Mutations in an antibody Fv against an Actinomycetes DUF1416 domain-containing protein

Target sequence: MITGRVVDSSGATVGGAFVRLLDSSDEFTAEVVASATGDFRFFAAPGAWKVRALSSAGNGDAVVTPSGAGLHEVDIKVA

Starting Fv: VH: QVQLQQSGAELVKPGASVKLSCKASGYTFTRYDMYWVKQRPGQGLEWIGEIYPGYDQTNFNEKFKSKATLTVDKSSSTAYMQLSSLTSEDSAVYYCTRGYRRGYWGQGTLVTVSA VL: DIQMTQSPASLSVSVGETVTITCRASENLFDFIAWYQQKQGKSPQLLVYAASNLADGVPSRFSGSGSGTQYSLKINSLQSEDFGSYYCQHSVYIPYTFGGGTKLEIK

Co-folded model of the target and the binder:
């Protein structure tokens, strides 16, 4: 499971962002809306994924490479 | 089916501004980022920045942050890039390209900055 | 920012030869890399995405390979229509920088 928070350049959480899960071809396979506290999560197979946040505070990307079961945390800084 | 149709060539003087357009069709305009790319004559490609039409959110390569302004008109599915305070270094072909599945490019708009 | 170093900058070759173009990145790209062909006076055209997947309609003489920080585009049995410039681009995080390009000319 991939989980994390959307944060701004000051480190404050950004709620309500669209958060996309993309494979290496940049094809998005899932989209969720982050909670009021900026929390998001995805269920994803092992491999390389890009998490992209799209928000009024800006956009941000992070790559995460879950190797197996368990929590894989990634915070996304938007600016 | 996806098409990005860009505005025609511009000949402008130093210090002026120019606004380039990119009309999108064949997909849901508000769901995909639009990227802009610069190519000076005989040189490589530079990623300028992006706009997400769903929120009108922009991000820039720091090199272009004070040069370019990106906007959209959702009703016409058109993205715009305004270039300000033009110099000869801004003479280039400018492309729009859709984010995700990086195979969709406009035909390019030539901007020539000449005294 | 991720720096993309592409080599060679230019290459003069004959039809039928095999060429390899290399792109080195300052950080792991995790296969988030694409290759483009740009013919004189035209917009770039996607050749390869996700490091090794051929875009629709691209001839099988093109192939992409690599991992981590080093990726390559190979053209087997070069054809006359393959002349032009070639670019790599990453999509890990913004800015999505390009390699410096490779100009492929007929000998």
């Amino acid at each position: 499971m991939i989980t994390g928070r959307v944060v701004d350049s000051s480190g404050a959480t950004v709620g309500g962002a669209f958060v996309r899960l993309l494979d290496s071809s940049d094809e998005f396979t899932a989209e969720v809306v982050a909670s009021a506290t900026g929390d998001f999560r995805f269920f994803a197979a092992p491999g390389a994924w890009k998490v992209r946040a799209l928000s009024s505070a800006g956009n941000g990307d992070a790559v995460v490479t879950p190797s197996g079961a368990g929590l894989h945390e990634v915070d996304i800084k938007v600016a | 089916q996806v098409q990005l149709q860009q505005s025609g060539a511009e000949l402008v003087k130093p210090g002026a501004s120019v606004k380039l357009s990119c009309k999108a069709s064949g997909y849901t305009f508000t769901r995909y980022d639009m990227y802009w790319v610069k190519q000076r004559p005989g040189q490589g490609l530079e990623w300028i920045g992006e706009i997400y039409p769903g929120y009108d959110q922009t991000n820039f390569n720091e090199k272009f942050k004070s040069k370019a302004t990106l906007t959209v008109d959702k009703s016409s599915s058109t993205a715009y890039m305004q270039l300000s305070s033009l110099t000869s270094e801004d003479s280039a072909v400018y492309y729009c390209t859709r984010g995700y599945r990086r195979g969709y490019w406009g035909q390019g708009t030539l901007v020539t900055v000449s005294a | 920012d991720i720096q993309m170093t592409q080599s060679p900058a230019s290459l003069s070759v004959s039809v039928g030869e095999t060429v390899t173009i290399t792109c080195r990145a300052s950080e792991n790209l995790f296969d988030f890399i694409a290759w483009y062909q740009q013919k004189q006076g035209k917009s770039p055209q996607l050749l390869v995405y996700a490091a090794s997947n051929l875009a629709d309609g691209v001839p099988s003489r093109f192939s992409g390979s690599g991992s981590g920080t080093q990726y390559s585009l190979k053209i087997n049995s070069l054809q006359s229509e393959d002349f032009g410039s070639y670019y790599c681009q990453h999509s890990v995080y913004i800015p999505y920088t390009f390699g410096g390009g490779t100009k492929l000319e007929i000998k």

Binder residues are marked HC (heavy chain) or LC (light chain), and unmarked residues belong to the target. Numbering runs sequentially along each chain and follows no antibody scheme.

The site spans several strands and their adjoining loops. HC D33 and HC E50 form salt bridges with R52, while CDR-H2 tyrosines cover F18, R20 and L54. The CDR-H3 arginines pair with D26 and E27 in an acidic loop. LC F32 lies against D23, S24, A48, W49, K50 and V63, and LC Y96 hydrogen-bonds to R52 and D61.

Nothing here is measured: the structures are predicted, and each effect comes from comparing computed interfaces. Each mutant is built on and judged against the template, meaning the best design so far.

1. LC F30I + LC F32Y + LC Y96N scores far below the starting design, which remains the template. The mutant cannot be placed reliably on the target, so its contacts are unknown. The original side chains pack against V63 and its surroundings and bond to R52 and D61. Disturbing them together plausibly removes too much light-chain support.

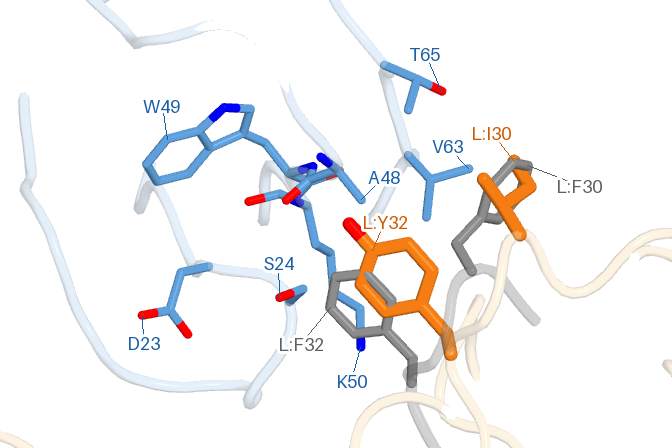
LC F32Y and LC F30I near target S24, W49, V63 and T65, with old side chains in gray, new ones in orange and target residues in blue. The close-ups each come from a single predicted structure, whose polar contacts are dashed; the text goes by what most predictions agree on, which may be fewer bonds.

2. HC D33E + HC Y55F has a positive predicted effect and becomes the template. The aspartate pairs only with R52, whereas glutamate, one methylene longer, bridges both R20 and R52. HC F55 keeps the tyrosine's packing against F18, L54 and S55, so the hydroxyl appears dispensable. The added salt bridge is the likelier source of the gain, although neither mutation is tested alone.

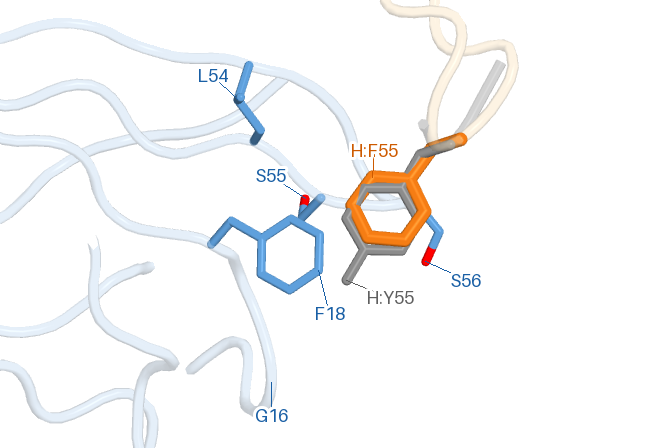
HC Y55F beside target F18, L54 and S55.

3. With HC Q57S + HC Y100G + LC S91N, computed binding goes up, and all three mutations carry forward. HC S57 stays against G58 and adds hydrogen bonds to N59 and the S55 backbone. LC N91 keeps the serine's bonds to D26 and K50 and also reaches the S24 backbone. Glycine at HC 100 gives up a bond to R20 and packing against L22 and D26. Either the new polar contacts outweigh that loss or glycine itself suits the loop.

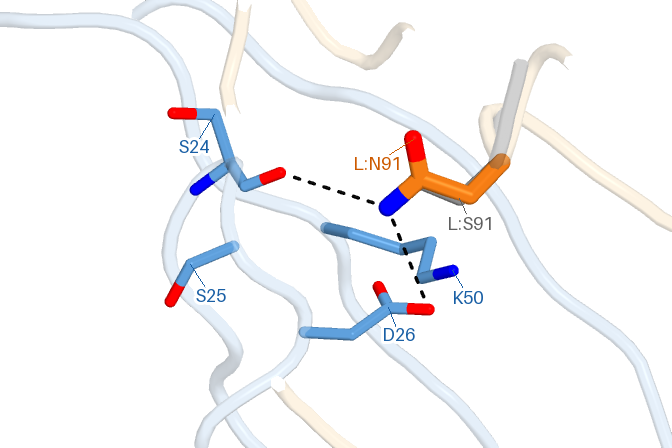
LC S91N among target S24, S25, D26 and K50.

4. HC Y52N + HC G100R has a strongly negative predicted effect. Asparagine loses the tyrosine's packing against F18 and L54 and its hydrogen bond to R20. HC R100 contacts D26 but brings positive charge close to R20, and the backbone bond from HC R31 to R20 disappears. Lost packing and charge repulsion may both contribute.

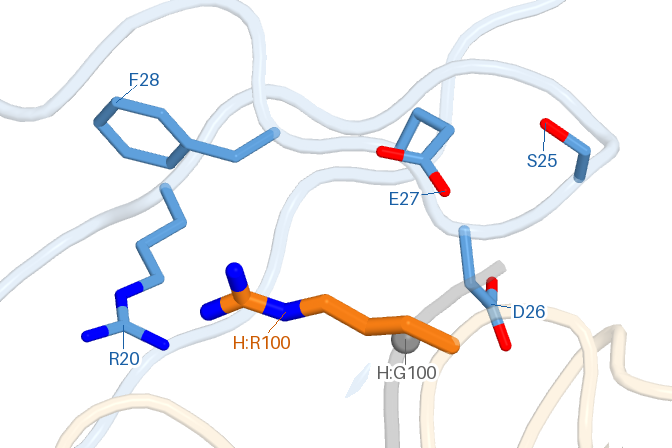
HC G100R with target R20, D26, E27 and F28.

5. Predicted affinity is lower for HC Y32K + HC G100H + LC N91V. Valine keeps the backbone bond to K50, but its nonpolar side chain cannot reproduce the asparagine's bonds to S24 and D26. HC H100 rests against D26, and HC 32 makes no consistent contact as either residue. The lost bonds at LC 91 offer the simplest explanation.

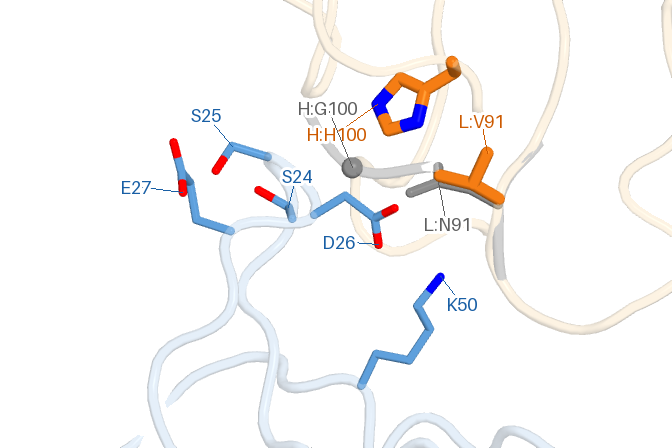
LC N91V and HC G100H near target S24, D26, E27 and K50.

6. HC F55H + LC I94H scores below the template. HC H55 still meets F18 and L54 and gains a hydrogen bond to E31, but leaves S55. LC H94 loses the backbone bond to D61. Elsewhere, HC E50 lets go of R52 and N59, and new contacts from HC Y52 to R52 and from HC R98 to E27 apparently fail to compensate.

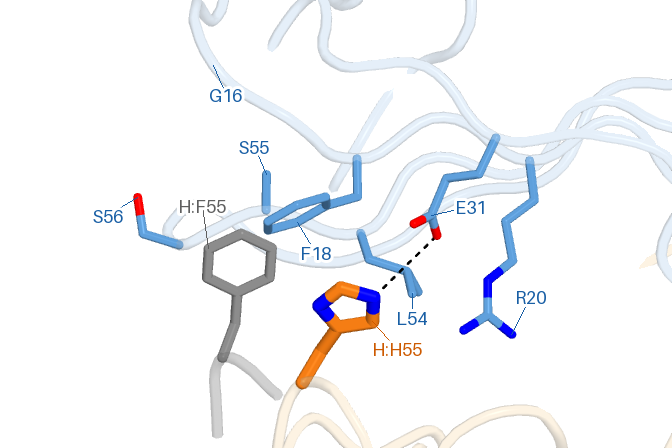
HC F55H with target F18, E31, L54 and S55.

7. Computed binding goes down with LC Y49F + LC Y96K. The framework residue LC 49 contacts S25 with or without its hydroxyl. LC Y96 hydrogen-bonds to K50, R52 and D61, while lysine forms a salt bridge with D61 at the price of sitting near the two basic residues. Repulsion probably offsets the new ion pair.

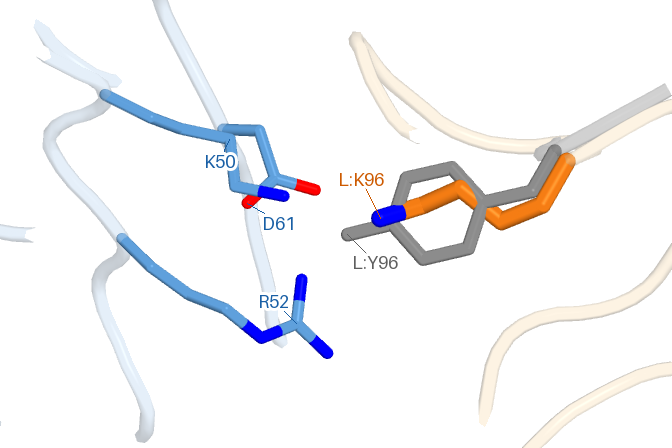
LC Y96K beside target K50, R52 and D61.

8. HC Y52S + LC D31N leaves predicted affinity about level, and the template stays. Serine gives up the tyrosine's contacts with F18, L54 and R20 but finds a hydrogen bond to N59. LC 31 is peripheral before and after. The ring at HC 52 thus seems replaceable, which suggests that its loss alone does not explain mutant 4.

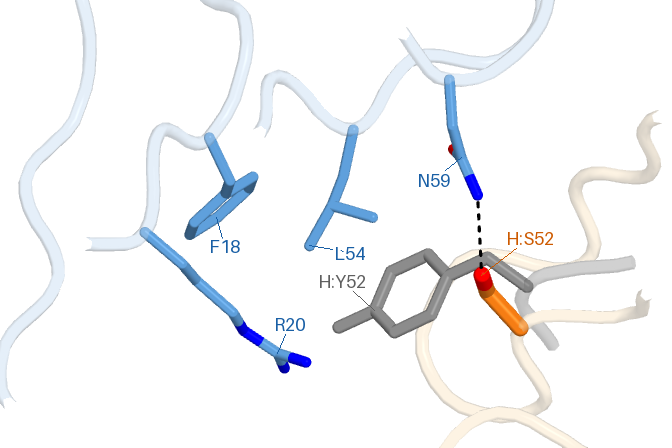
HC Y52S with target F18, R20, L54 and N59.

9. The predicted effect of HC F55L + HC G100T is negative. Leucine touches F18, L54 and S55 just as phenylalanine does, and threonine, like glycine, only grazes the acidic loop. HC S57 loses its bond to the S55 backbone, but otherwise the contacts explain little. A flat ring may fit better at HC 55, or threonine may restrict CDR-H3.

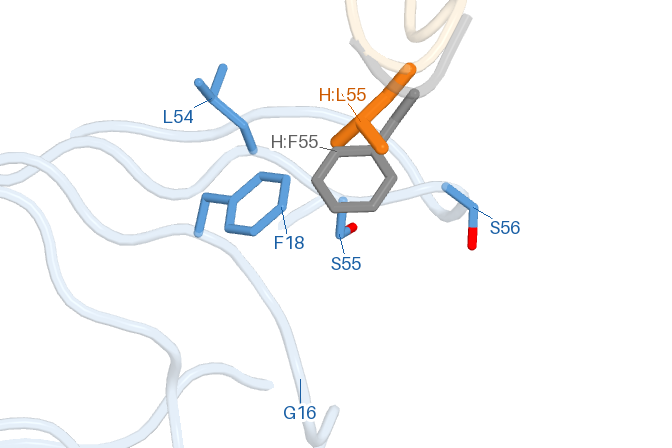
HC F55L next to target F18, L54 and S55.

10. HC S57R + LC F32H + LC Y49F gives much lower predicted affinity. Arginine retains the bond to the S55 backbone but loses the serine's contacts with G58 and N59. LC H32 gains a bond to the W49 backbone while giving up packing against D23 and K50. LC F49 again keeps its S25 contact, so the other two mutations are the more likely causes.

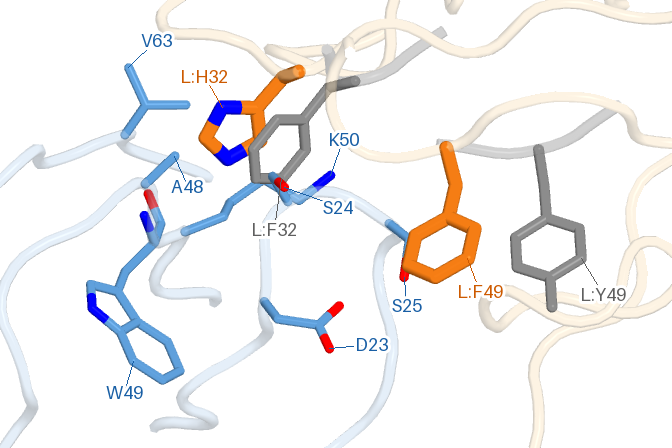
LC F32H and LC Y49F near target D23, S24, S25, W49 and K50.

11. HC F55L + HC S57R + HC G100A scores far below the template. Leucine holds F18 and L54 but loses S55, arginine forfeits the serine's bonds to S55 and N59, and alanine adds no firm contact. HC R31 also separates from R20 and E31. The drop exceeds that of mutant 9, which shares HC F55L, suggesting that a long, charged side chain fits poorly at HC 57.

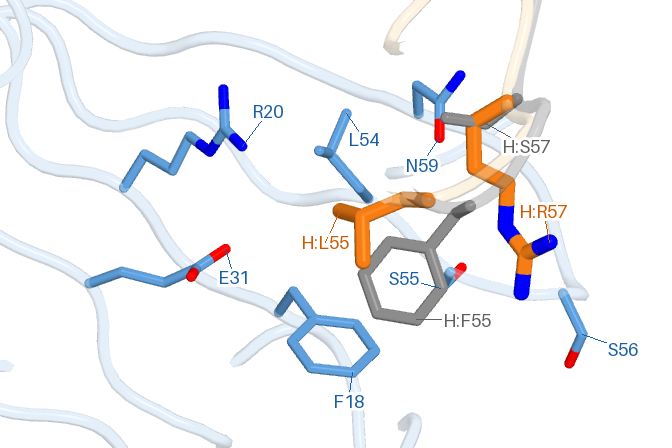
HC F55L and HC S57R near target F18, L54, S55 and N59, with the old binder laid onto the new pose.

12. For HC Y32N + LC I94V, computed binding goes down. Neither residue at HC 32 has a stable partner on the target. LC V94 loses the backbone bond to D61, as histidine does in mutant 6, and LC V92 comes away from V63. The side chain at LC 94 may therefore help position the CDR-L3 backbone.

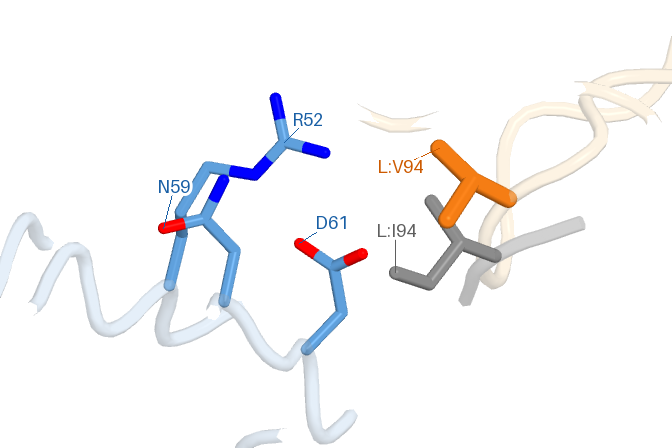
LC I94V with target R52, N59 and D61.

13. HC R31I + LC V92W + LC I94L has higher predicted affinity and becomes the template. Where valine reaches only V63, the broad indole of LC W92 covers A48, W49, V63 and T65, although LC F30 and LC F32 give up V63. LC L94 keeps the backbone bond to D61 and adds packing against G60 and D61. HC I31 retains its backbone bond to R20 and trades the E31 salt bridge for contact with F28, removing a positive charge near R20. Wider nonpolar contact and less repulsion could both help.

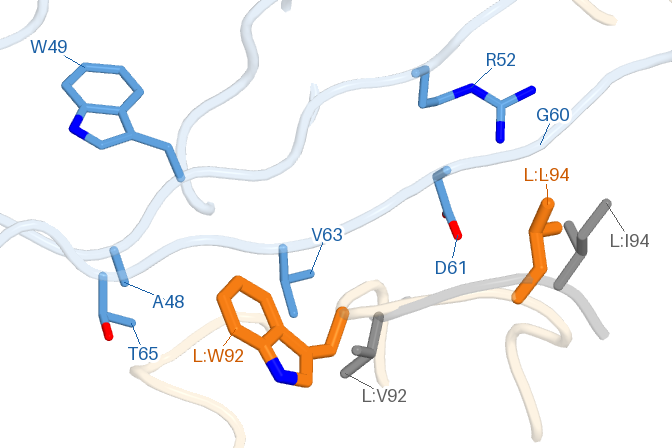
LC V92W and LC I94L with target A48, W49, G60, D61, V63 and T65.

14. HC G100H + LC Y93R + LC Y96D scores about even with the template and is not kept. Histidine adds packing against L22 and F28 and a bond to the D26 backbone. LC R93 loosens the contact with V63, and LC D96 loses the tyrosine's bonds to K50, R52 and D61. Gains and losses may cancel, and neither HC G100 nor LC Y96 appears indispensable in this setting.

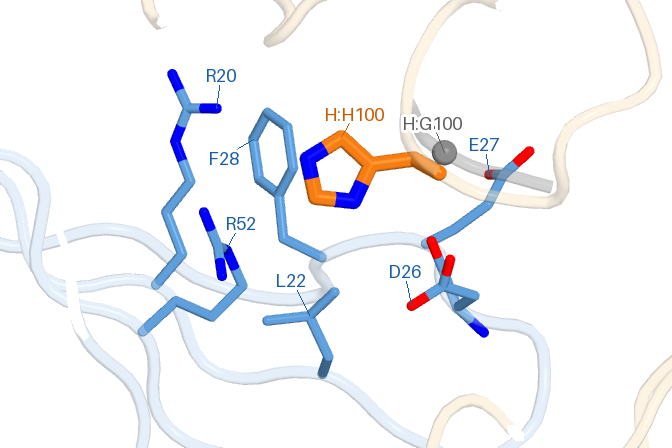
HC G100H among target L22, D26, E27 and F28.

15. Computed binding goes down sharply with HC E33R + HC Y52R + LC F32Y. No dependable complex emerges, so only the old contacts offer clues. HC E33 pairs with R20 and R52, and reversing its charge while adding another arginine in place of the ring against F18 and L54 probably causes repulsion. LC F32Y also occurs in mutant 1, which likewise cannot be placed, so the added hydroxyl may share the blame.

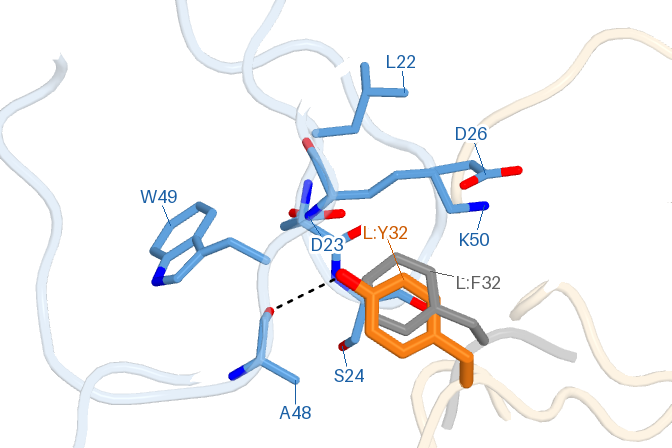
LC F32Y near target D23, S24, A48, W49 and K50.

16. HC N59K + HC R98K + LC F32W has a negative predicted effect. HC K59 still touches target N59 but no longer bonds to its backbone, and HC K98 loses a marginal contact with E27. Tryptophan keeps most of the phenylalanine's partners, reaches L22 and bonds to the A48 backbone. However, the salt bridge from HC E50 to R52 is lost, as is packing by LC Y93 on V63 and by LC L94 on G60, which may outweigh these additions.

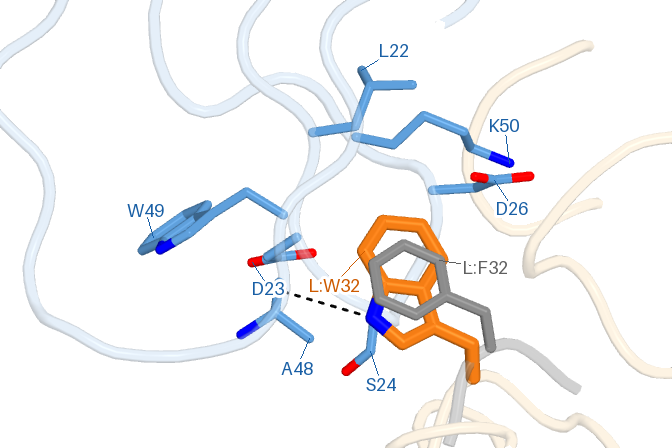
LC F32W near target L22, D23, A48, W49 and K50.

The best design overall is mutant 13, which scores far above the start. It carries HC R31I + HC D33E + HC Y55F + HC Q57S + HC Y100G + LC S91N + LC V92W + LC I94L.

Final Fv: VH: QVQLQQSGAELVKPGASVKLSCKASGYTFTIYEMYWVKQRPGQGLEWIGEIYPGFDSTNFNEKFKSKATLTVDKSSSTAYMQLSSLTSEDSAVYYCTRGGRRGYWGQGTLVTVSA VL: DIQMTQSPASLSVSVGETVTITCRASENLFDFIAWYQQKQGKSPQLLVYAASNLADGVPSRFSGSGSGTQYSLKINSLQSEDFGSYYCQHNWYLPYTFGGGTKLEIK

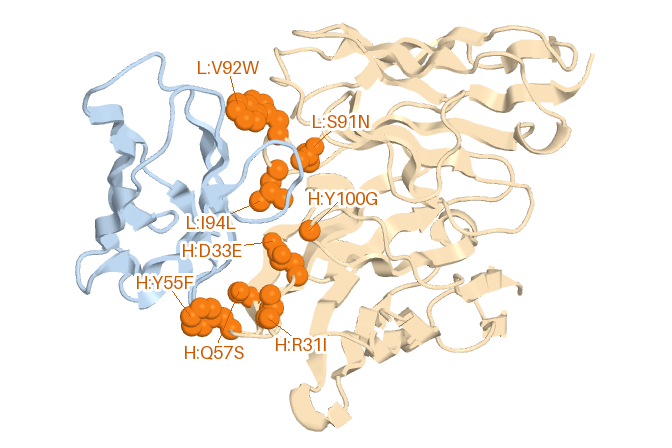
The whole final complex, with the target in pale blue, the binder in pale orange and side chains that differ from the start as orange spheres.

Every mutant combines mutations, so preferences at single positions are inferences. On the heavy chain, the predictions favor acidic residues facing the target's arginines, with HC E33 spanning R20 and R52 and HC E50 supporting R52. They also favor phenylalanine at HC 55 against F18 and L54, a small polar residue at HC 57 beside G58 and N59, and a nonpolar residue at HC 31 against F28. Glycine serves at HC 100, while histidine there and serine at HC 52 are each tolerated in one combination.

On the light chain, the predictions favor phenylalanine at LC 32, asparagine at LC 91 to bond with S24 and D26, a large aromatic at LC 92 over W49 and V63, and leucine at LC 94 with its backbone bond to D61 intact. Tyrosine at LC 96 suits the mixed charges of K50, R52 and D61. The changes they disfavor are added positive charge near R20, K50 or R52, arginine at HC 57, and replacement of LC F32 or HC F55, even by another aromatic.